The target is a DUF3000 domain-containing protein from Actinomycetes, possibly one domain of a longer chain. Its site is a largely helical surface that mixes hydrophobic patches with acidic side chains, and the binder is a nanobody of 112 residues.

Target sequence: MPVDSEGDAFGRLILLHDPDGDDAWHGTLRLVAYIQADIDAALATDPLLPEVAWSWLVDALESRSEPFTALGGTVTSTSSVRYGDIAGPPRAHQLELRASWTAVTTDIRPHVEGFCEVLAYAAGLPPAGITQLEMRPGGSADKR

Starting nanobody: EVQLVESGGGLVQAGGSLRLSCVASGIIVSKSALAWYRQPPGNERDWVATIINDLIEYADSVKGRFTVSRDNAKNTLYLQMNSLEPEDTATYYCWDYKSQIWGQGTLVTVSS

Predicted starting complex, target first:
Amino acid sequence: MPVDSEGDAFGRLILLHDPDGDDAWHGTLRLVAYIQADIDAALATDPLLPEVAWSWLVDALESRSEPFTALGGTVTSTSSVRYGDIAGPPRAHQLELRASWTAVTTDIRPHVEGFCEVLAYAAGLPPAGITQLEMRPGGSADKR
Amino acid sequence: EVQLVESGGGLVQAGGSLRLSCVASGIIVSKSALAWYRQPPGNERDWVATIINDLIEYADSVKGRFTVSRDNAKNTLYLQMNSLEPEDTATYYCWDYKSQIWGQGTLVTVSS
């Protein structure tokens, strides 16, 4: 799913099918999600940011009323420092969400919609220097 | 449309107290992940505190002095600031994680 340059985020959703089922999945259809987003230094110091990101996924899946089970995953916050002759900012911060859950029915569309909603929230997280953009009303129709 | 309006800032002497308010519309404060940030003059924005559900966390520099609370009837987030220090001088903002909306901010100046 493409994301514009203001809120760099990447997402991947994979559907796995084992017609015989899998004990760990408690079913036959497994959704595996990965989201990575750039965040600013101030946000990176917030120890509750992983809890917030996880709540987005839970709410997005539950609000669609499509049954799922065996949801689990991790949220990881990473800070990196650049040294030497490498282009880009000297510090970078990223948020990474890895999750999987089992679809109870064969209707996968609500799961995909929930994943896309979470990716949109992640893409909106402020990168470094974003504060000036909060006062600008135009241009939002071109992002998705 | 989400709006957040901060108020309660002002000039206070070191050791004093202020309570900041963030009145929200377009979201339900009790069901939202919300944060306080501050921007000292000429500096980058710093994280101050976050509340989600029953969880609240504070930056080390304010822990023990600042308290976050909510008033669900008024749809308002509060920041109670005690034992204020000159280093707390900043414009304070509330922020909604999901909508990505910031308030306009309220200036707090702590004099020696």

Numbering runs sequentially along each chain, not by an antibody scheme. The site spans the target's Ala42 to Asp59, including a loop at Asp46 and Pro47, and a second stretch from Ala120 to Pro126. The nanobody meets it with all three CDRs and with framework residues Tyr37 and Trp47.

All structures and binding effects here are predicted by computation, and none is measured in a laboratory. Each round makes substitutions in the parent, the best nanobody so far, and is judged against it.

## Round 1: T50D

Thr50, in the binder's CDR2, hydrogen-bonds to the target's Asp46 and rests against Leu48. Can aspartate do the same job?

T50D brings a large predicted loss, and no reliable pose emerges. The likely trouble is that a hydroxyl able to donate a hydrogen bond becomes a negative charge facing another negative charge.

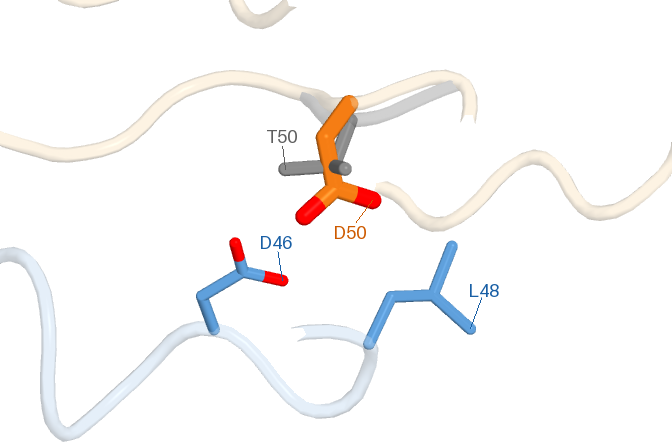
T50D overlaid on the parent's pose near Asp46 and Leu48, with the old side chain gray, the new one orange and target residues blue. Only one of the repeated predictions is pictured each time, with dashes for its possible hydrogen bonds; some don't hold up in repeat predictions, and the text doesn't count them.

## Round 2: T50V/K98E

The binder's Thr50 bonds to the target's Asp46, while Lys98 in CDR3 lies against the target's Tyr121. What follows from T50V/K98E?

The predicted loss is large, and the complex cannot be placed with confidence. Valine keeps threonine's shape without its hydroxyl, and glutamate brings negative charge near the target's Asp59. Either could be responsible.

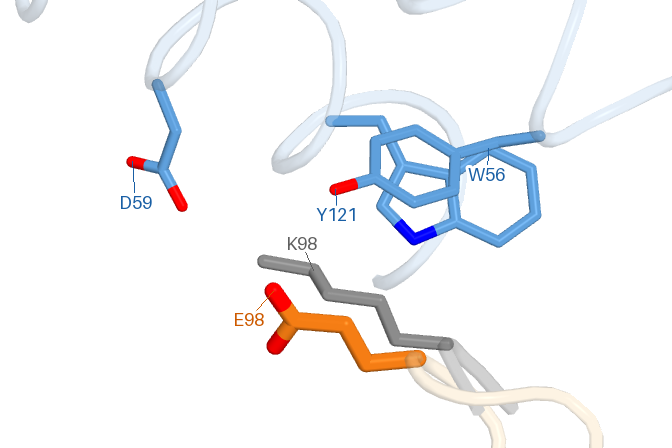
K98E beside the target's Trp56, Asp59 and Tyr121.

## Round 3: Q100I

Gln100 in CDR3 hydrogen-bonds to the backbone of the target's Tyr121 and touches Gly124. How does a hydrophobic isoleucine compare?

Predicted binding is about the same, so the parent stays. Ile100 keeps the Gly124 contact without the hydrogen bond. The pose shifts, bringing the binder's Ile52 against the target's Leu48 and Lys98 against the target's Trp56. The bond appears dispensable, perhaps offset by this packing.

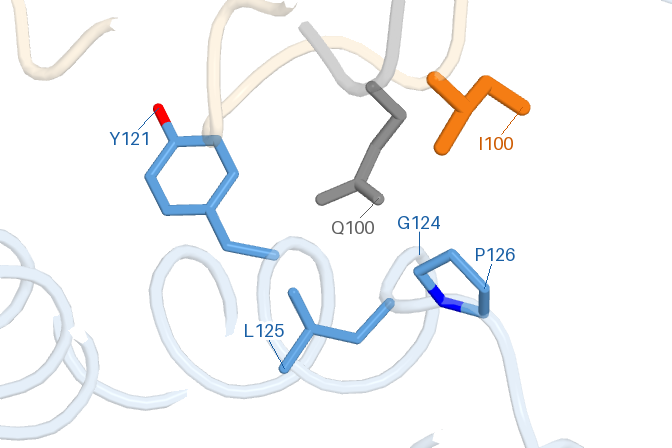
Q100I with the target's Tyr121, Gly124, Leu125 and Pro126.

## Round 4: I52F

Ile52 in CDR2 sits against the target's Glu51 and Val52. What does an aromatic ring do here?

The prediction shows no real change, and I52F is not kept. In a shifted pose, Phe52 holds both contacts and reaches the target's Ser55. There seems to be room for a ring, but little reward for it.

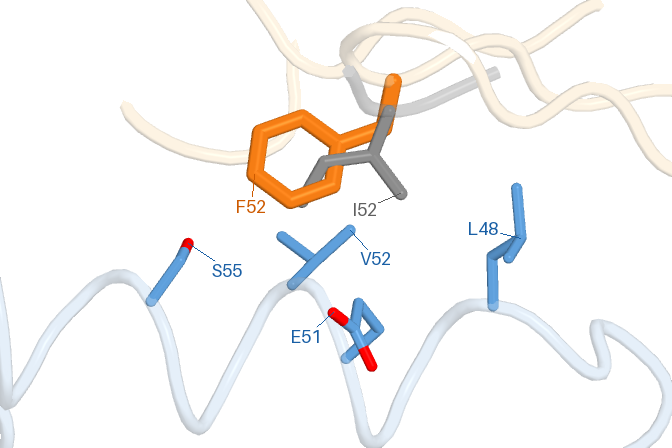
I52F with the target's Leu48, Glu51, Val52 and Ser55.

## Round 5: I52K/E57Y

In CDR2, Ile52 touches the target's Glu51 and Val52, and Glu57 touches its Pro47 and Leu48. How does I52K/E57Y fare?

The pair gives a large predicted loss and no dependable pose. Lysine might pair with Glu51, but it also puts a charge beside hydrophobic Val52, while tyrosine may crowd Pro47. The two effects cannot be separated.

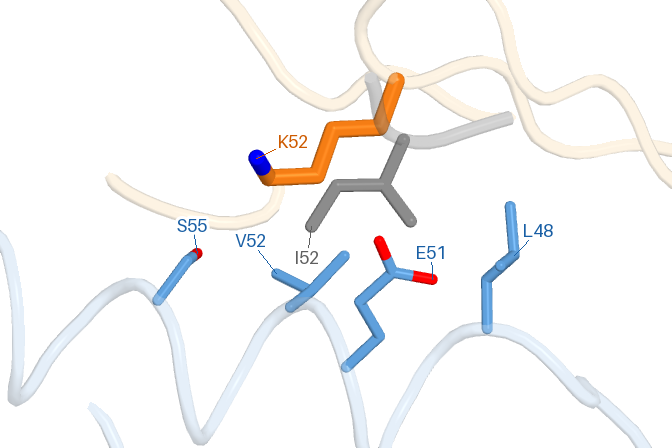
I52K near the target's Leu48, Glu51, Val52 and Ser55.

## Round 6: Y97G

Tyr97 in CDR3 hydrogen-bonds to the target's Asp46 and nestles against Leu49 and Val52. What happens when the whole side chain goes?

Predicted binding holds roughly level, and the parent is retained. The backbone of Gly97 bonds to the target's Trp56, which the binder's Lys98 now touches, and the binder's Trp47 gains a hydrogen bond to Asp46. These new contacts may compensate for the missing ring.

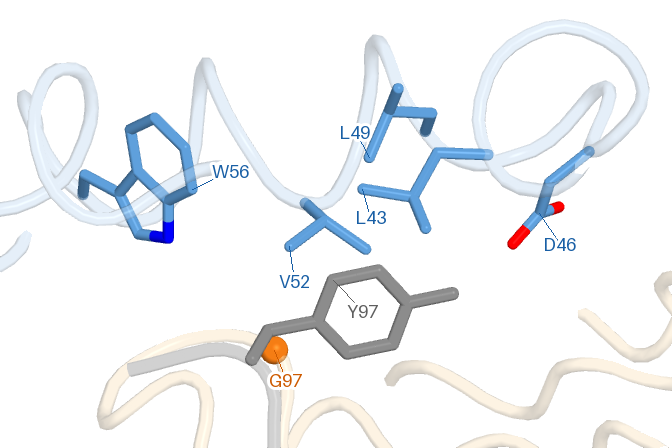
Y97G with the target's Leu43, Asp46, Leu49, Val52 and Trp56.

## Round 7: A33T/Y97G

Ala33 in CDR1 touches the target's Val52, as does the binder's Tyr97, which also reaches Asp46 and Leu49. What does A33T add to Y97G?

Together they produce a predicted loss. Thr33 still meets Val52 and Gly97 again bonds to Trp56, but the binder's Leu55 leaves the target's Glu51. Since Y97G alone is neutral, the evidence points to threonine, whose branched, polar side chain may fit poorly here.

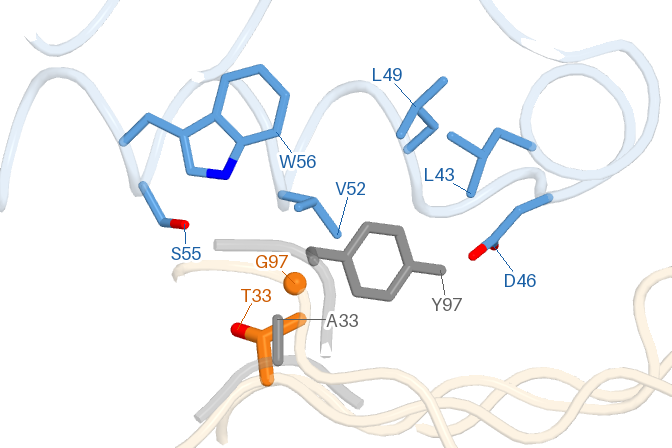
A33T/Y97G with the target's Asp46, Leu49, Val52 and Trp56.

## Round 8: Y97L

Can leucine stand in for the binder's Tyr97, with its bond to the target's Asp46 and its packing against Leu49 and Val52?

The result is a predicted tie, leaving the parent in place. Leu97 touches only Val52, and as the pose moves, the binder's Gln100 loses its bond to the target's Tyr121. Meanwhile the binder's Trp47 bonds to Asp46 and its Arg45 forms a salt bridge with the target's Asp40, plausibly balancing the account.

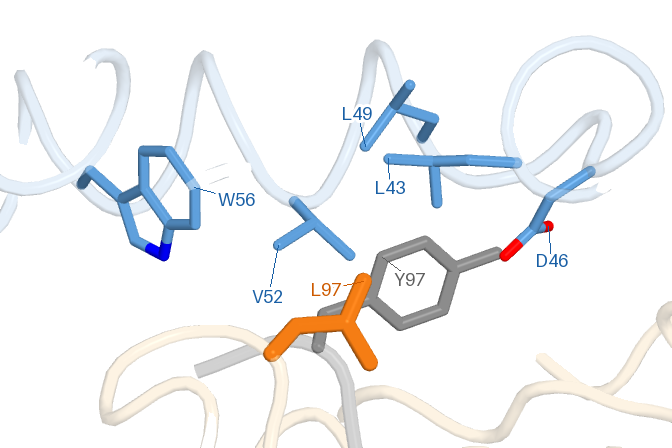
Y97L with the target's Leu43, Asp46, Leu49, Val52 and Trp56.

## Round 9: K98Y

The binder's Lys98 leans only on the target's Tyr121. What comes of trading its flexible, charged chain for tyrosine?

A predicted gain follows, and K98Y enters the parent. Tyr98 packs against the target's Trp56, Asp59 and Tyr121, and hydrogen-bonds to Asp59 and to both the side chain and backbone of Ser55. Tyrosine probably suits this spot because it offers a ring to the aromatic neighbours and a hydroxyl to the polar ones.

The pose also adjusts. The binder's Tyr97 reaches the target's Leu125, Trp47 bonds to the target's Asp46, and Arg45 pairs with the target's Asp40, though the binder's Trp95 leaves Leu43.

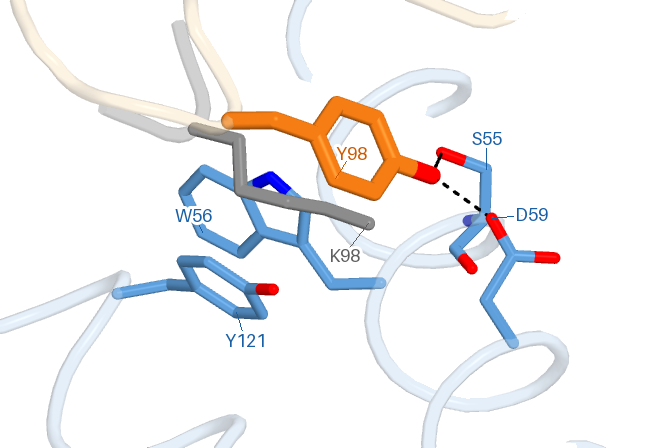
K98Y with the target's Ser55, Trp56, Asp59 and Tyr121.

## Round 10: Y97V

The binder's Tyr97 now lies among the target's Leu43, Leu49, Val52, Trp56 and Leu125, still bonded to Asp46. Is valine enough?

Y97V causes a large predicted loss. Val97 touches only Val52, the pose shifts, and the binder's Tyr98 loses its bonds to the target's Ser55. Position 97 tolerates smaller residues in the starting design, but in this parent its ring seems to fill a hydrophobic pocket and help position its neighbour.

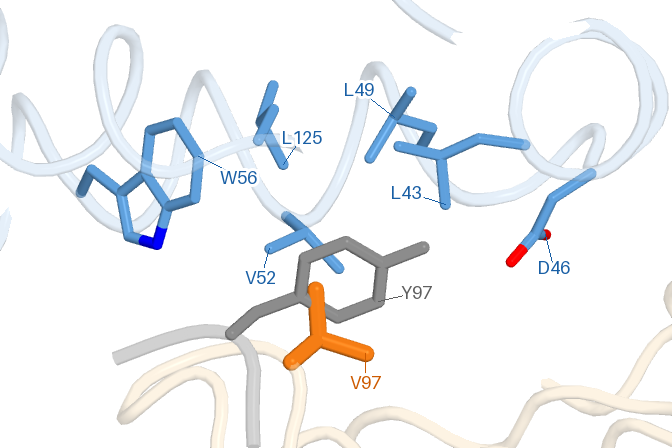
Y97V with the target's Leu43, Asp46, Leu49, Val52, Trp56 and Leu125.

## Round 11: L55W/Y98G

Leu55 in CDR2 touches the target's Leu48 and Glu51, while the binder's Tyr98 engages Ser55, Trp56, Asp59 and Tyr121. Where does L55W/Y98G leave the design?

It ends in a large predicted loss. Trp55 merely keeps leucine's partners, Gly98 hardly grazes Trp56 and Tyr121, and the binder's Arg45 loses its salt bridge. Removing the tyrosine is the likelier cause, although L55W is not tested alone.

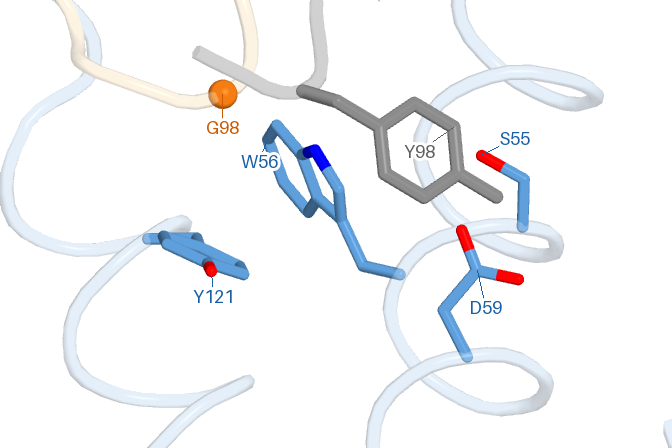
Y98G with the target's Ser55, Trp56, Asp59 and Tyr121.

## Round 12: I52Y/Y98M

The binder's Ile52 touches the target's Leu48, Glu51 and Val52, and its Tyr98 bonds to Ser55 and Asp59. What if tyrosine appears at 52 and methionine at 98?

The outcome is a predicted loss. Tyr52 gives up Leu48 but bonds to Ser55, while Met98 only brushes the target's Val52, Ser55, Trp56 and Tyr121. Methionine probably cannot replace the ring and hydroxyl, though I52Y may share the cost.

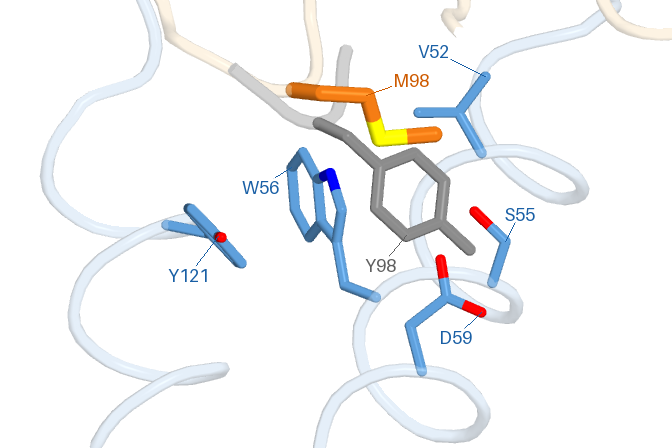
Y98M with the target's Val52, Ser55, Trp56, Asp59 and Tyr121.

## Round 13: Y97K

The binder's Tyr97 reaches past the target's Leu43, Leu49 and Val52 to bond with Asp46. Could a positive lysine serve that acid?

The predicted loss is large, with no trustworthy pose. Burying a charge among hydrophobic residues plausibly costs more than pairing with Asp46 could return, and the ring's packing is gone too.

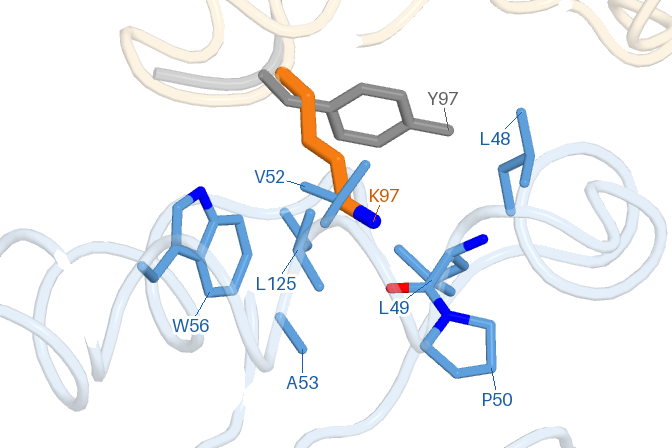
Y97K overlaid on the parent's pose near the target's Leu49, Val52, Trp56 and Leu125.

## Round 14: I52L/Y97L

The binder's Ile52 covers the target's Leu48, Glu51 and Val52, and Tyr97 occupies the pocket beside Asp46. How do leucines perform at both positions?

I52L/Y97L yields a predicted loss. Leu52 misses Leu48, and Leu97 keeps only Val52 packing, plus a backbone bond to the target's Trp56. Y97L is neutral in round 8, so the difference may reflect tyrosine's larger role in this parent, the I52L substitution, or both.

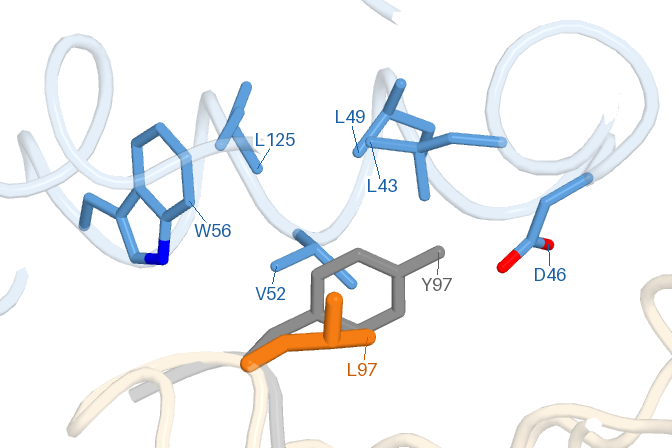
Y97L with the target's Leu43, Asp46, Leu49, Val52, Trp56 and Leu125.

## Round 15: S99A/Q100L

In CDR3, Ser99 has no lasting target contact, while Gln100 touches the target's Tyr121 and Gly124 and bonds to the Tyr121 backbone. What does making both nonpolar do?

S99A/Q100L delivers a predicted gain and joins the parent. Ala99 still has no steady partner, and Leu100 keeps the packing without the bond. The pose shifts: the binder's Tyr97 gains a backbone bond to the target's Trp56, and Tyr98 stops packing against Asp59 but stays bonded to it.

Leucine may suit the face of Tyr121, or alanine may help the loop settle. With Q100I neutral earlier, hydrophobicity alone is not a sufficient explanation, and neither substitution can take sole credit.

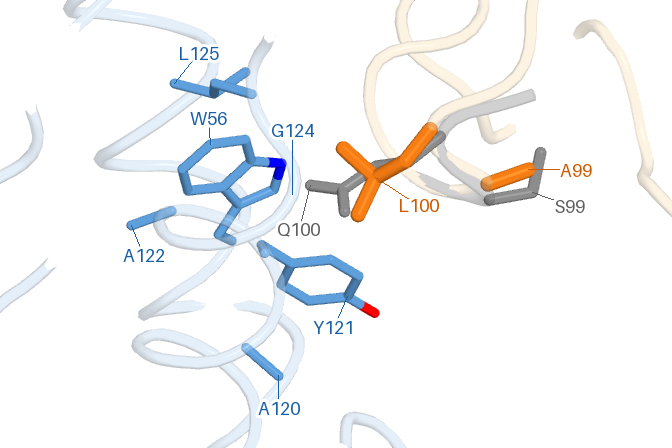
S99A/Q100L with the target's Trp56, Tyr121, Gly124 and Leu125.

## Round 16: A33L/Y97R

The binder's Ala33 touches the target's Val52, and Tyr97 bonds to Asp46 amid Leu43, Leu49, Val52 and Leu125. What do leucine and arginine make of these places?

They amount to a predicted loss. In a shifted pose, Leu33 has no steady contact. Arg97 bonds to the target's Ser55 and forms a salt bridge with Asp59, but leaves Asp46 and the leucines, while the binder's Tyr98 loses its bond to the Ser55 backbone. The salt bridge apparently cannot repay the vacated pocket, the added bulk at 33, or both.

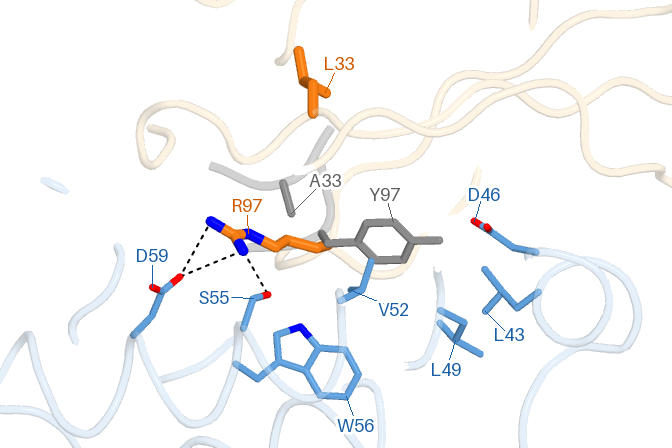
A33L/Y97R with the target's Asp46, Leu49, Val52, Ser55 and Asp59.

## Round 17: A33W/L55Y

The binder's Ala33 meets the target's Val52, and its Leu55 meets Leu48 and Glu51. How does the interface take aromatic rings at both?

A large predicted loss results. Trp33 touches Val52 and Ser55, but Tyr55 keeps only Leu48. As the pose moves, the binder's Glu57, Tyr97 and Tyr98 lose their respective holds on the target's Pro47, Leu125 and Ser55 backbone. The added bulk probably displaces the nanobody, though either ring could contribute.

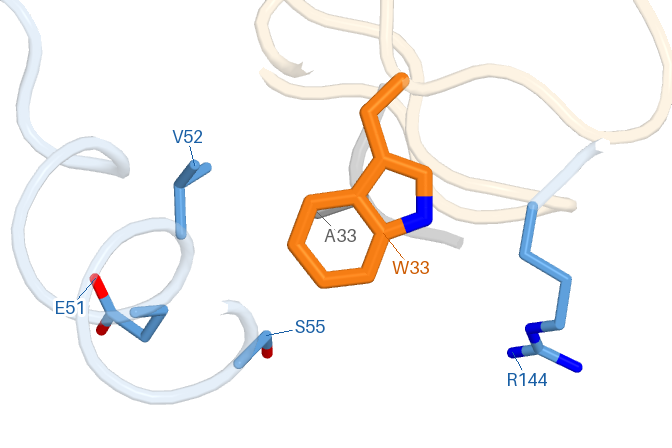
A33W with the target's Glu51, Val52, Ser55 and Arg144.

## What the target wants

The best design carries K98Y/S99A/Q100L. It shows a large predicted gain over the start, with a confidently modelled interface.

Final nanobody: EVQLVESGGGLVQAGGSLRLSCVASGIIVSKSALAWYRQPPGNERDWVATIINDLIEYADSVKGRFTVSRDNAKNTLYLQMNSLEPEDTATYYCWDYYALIWGQGTLVTVSS

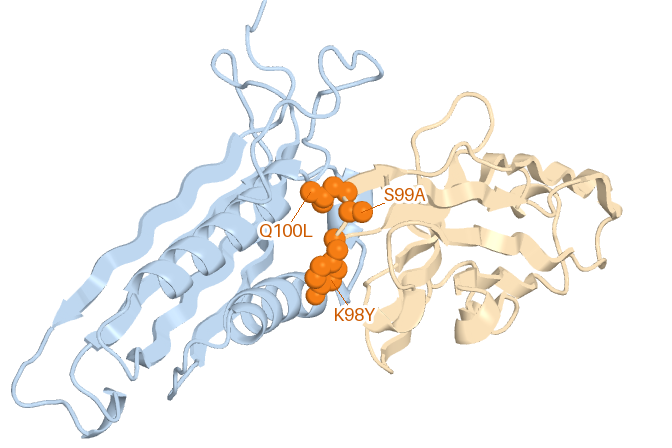
The final complex, with the target pale blue, the binder pale orange and side chains that differ from the start as orange spheres.

The predictions favor a pair of tyrosines in CDR3. Tyr98 sets its ring against the target's Trp56 and Tyr121 and bonds to Ser55 and Asp59. With it in place, Tyr97 becomes important, filling the hydrophobic pocket and bonding to the target's Asp46. Beside them, Ala99 and Leu100 are favored as a pair, with the leucine covering the target's Tyr121 and Gly124.

Elsewhere, the predictions favor keeping the binder's Thr50 as a neutral hydrogen-bond donor to Asp46, a small Ala33 against the target's Val52, and hydrophobic residues at binder positions 52 and 55. Tyr37, Trp47 and Trp95 also support the modelled interface but are never varied.

They disfavor an acid facing the target's Asp46 and, once Tyr98 is present, a small or charged residue at binder position 97. Designs that remove Tyr98 or enlarge Ala33 also fare worse, although those changes are tested only alongside others.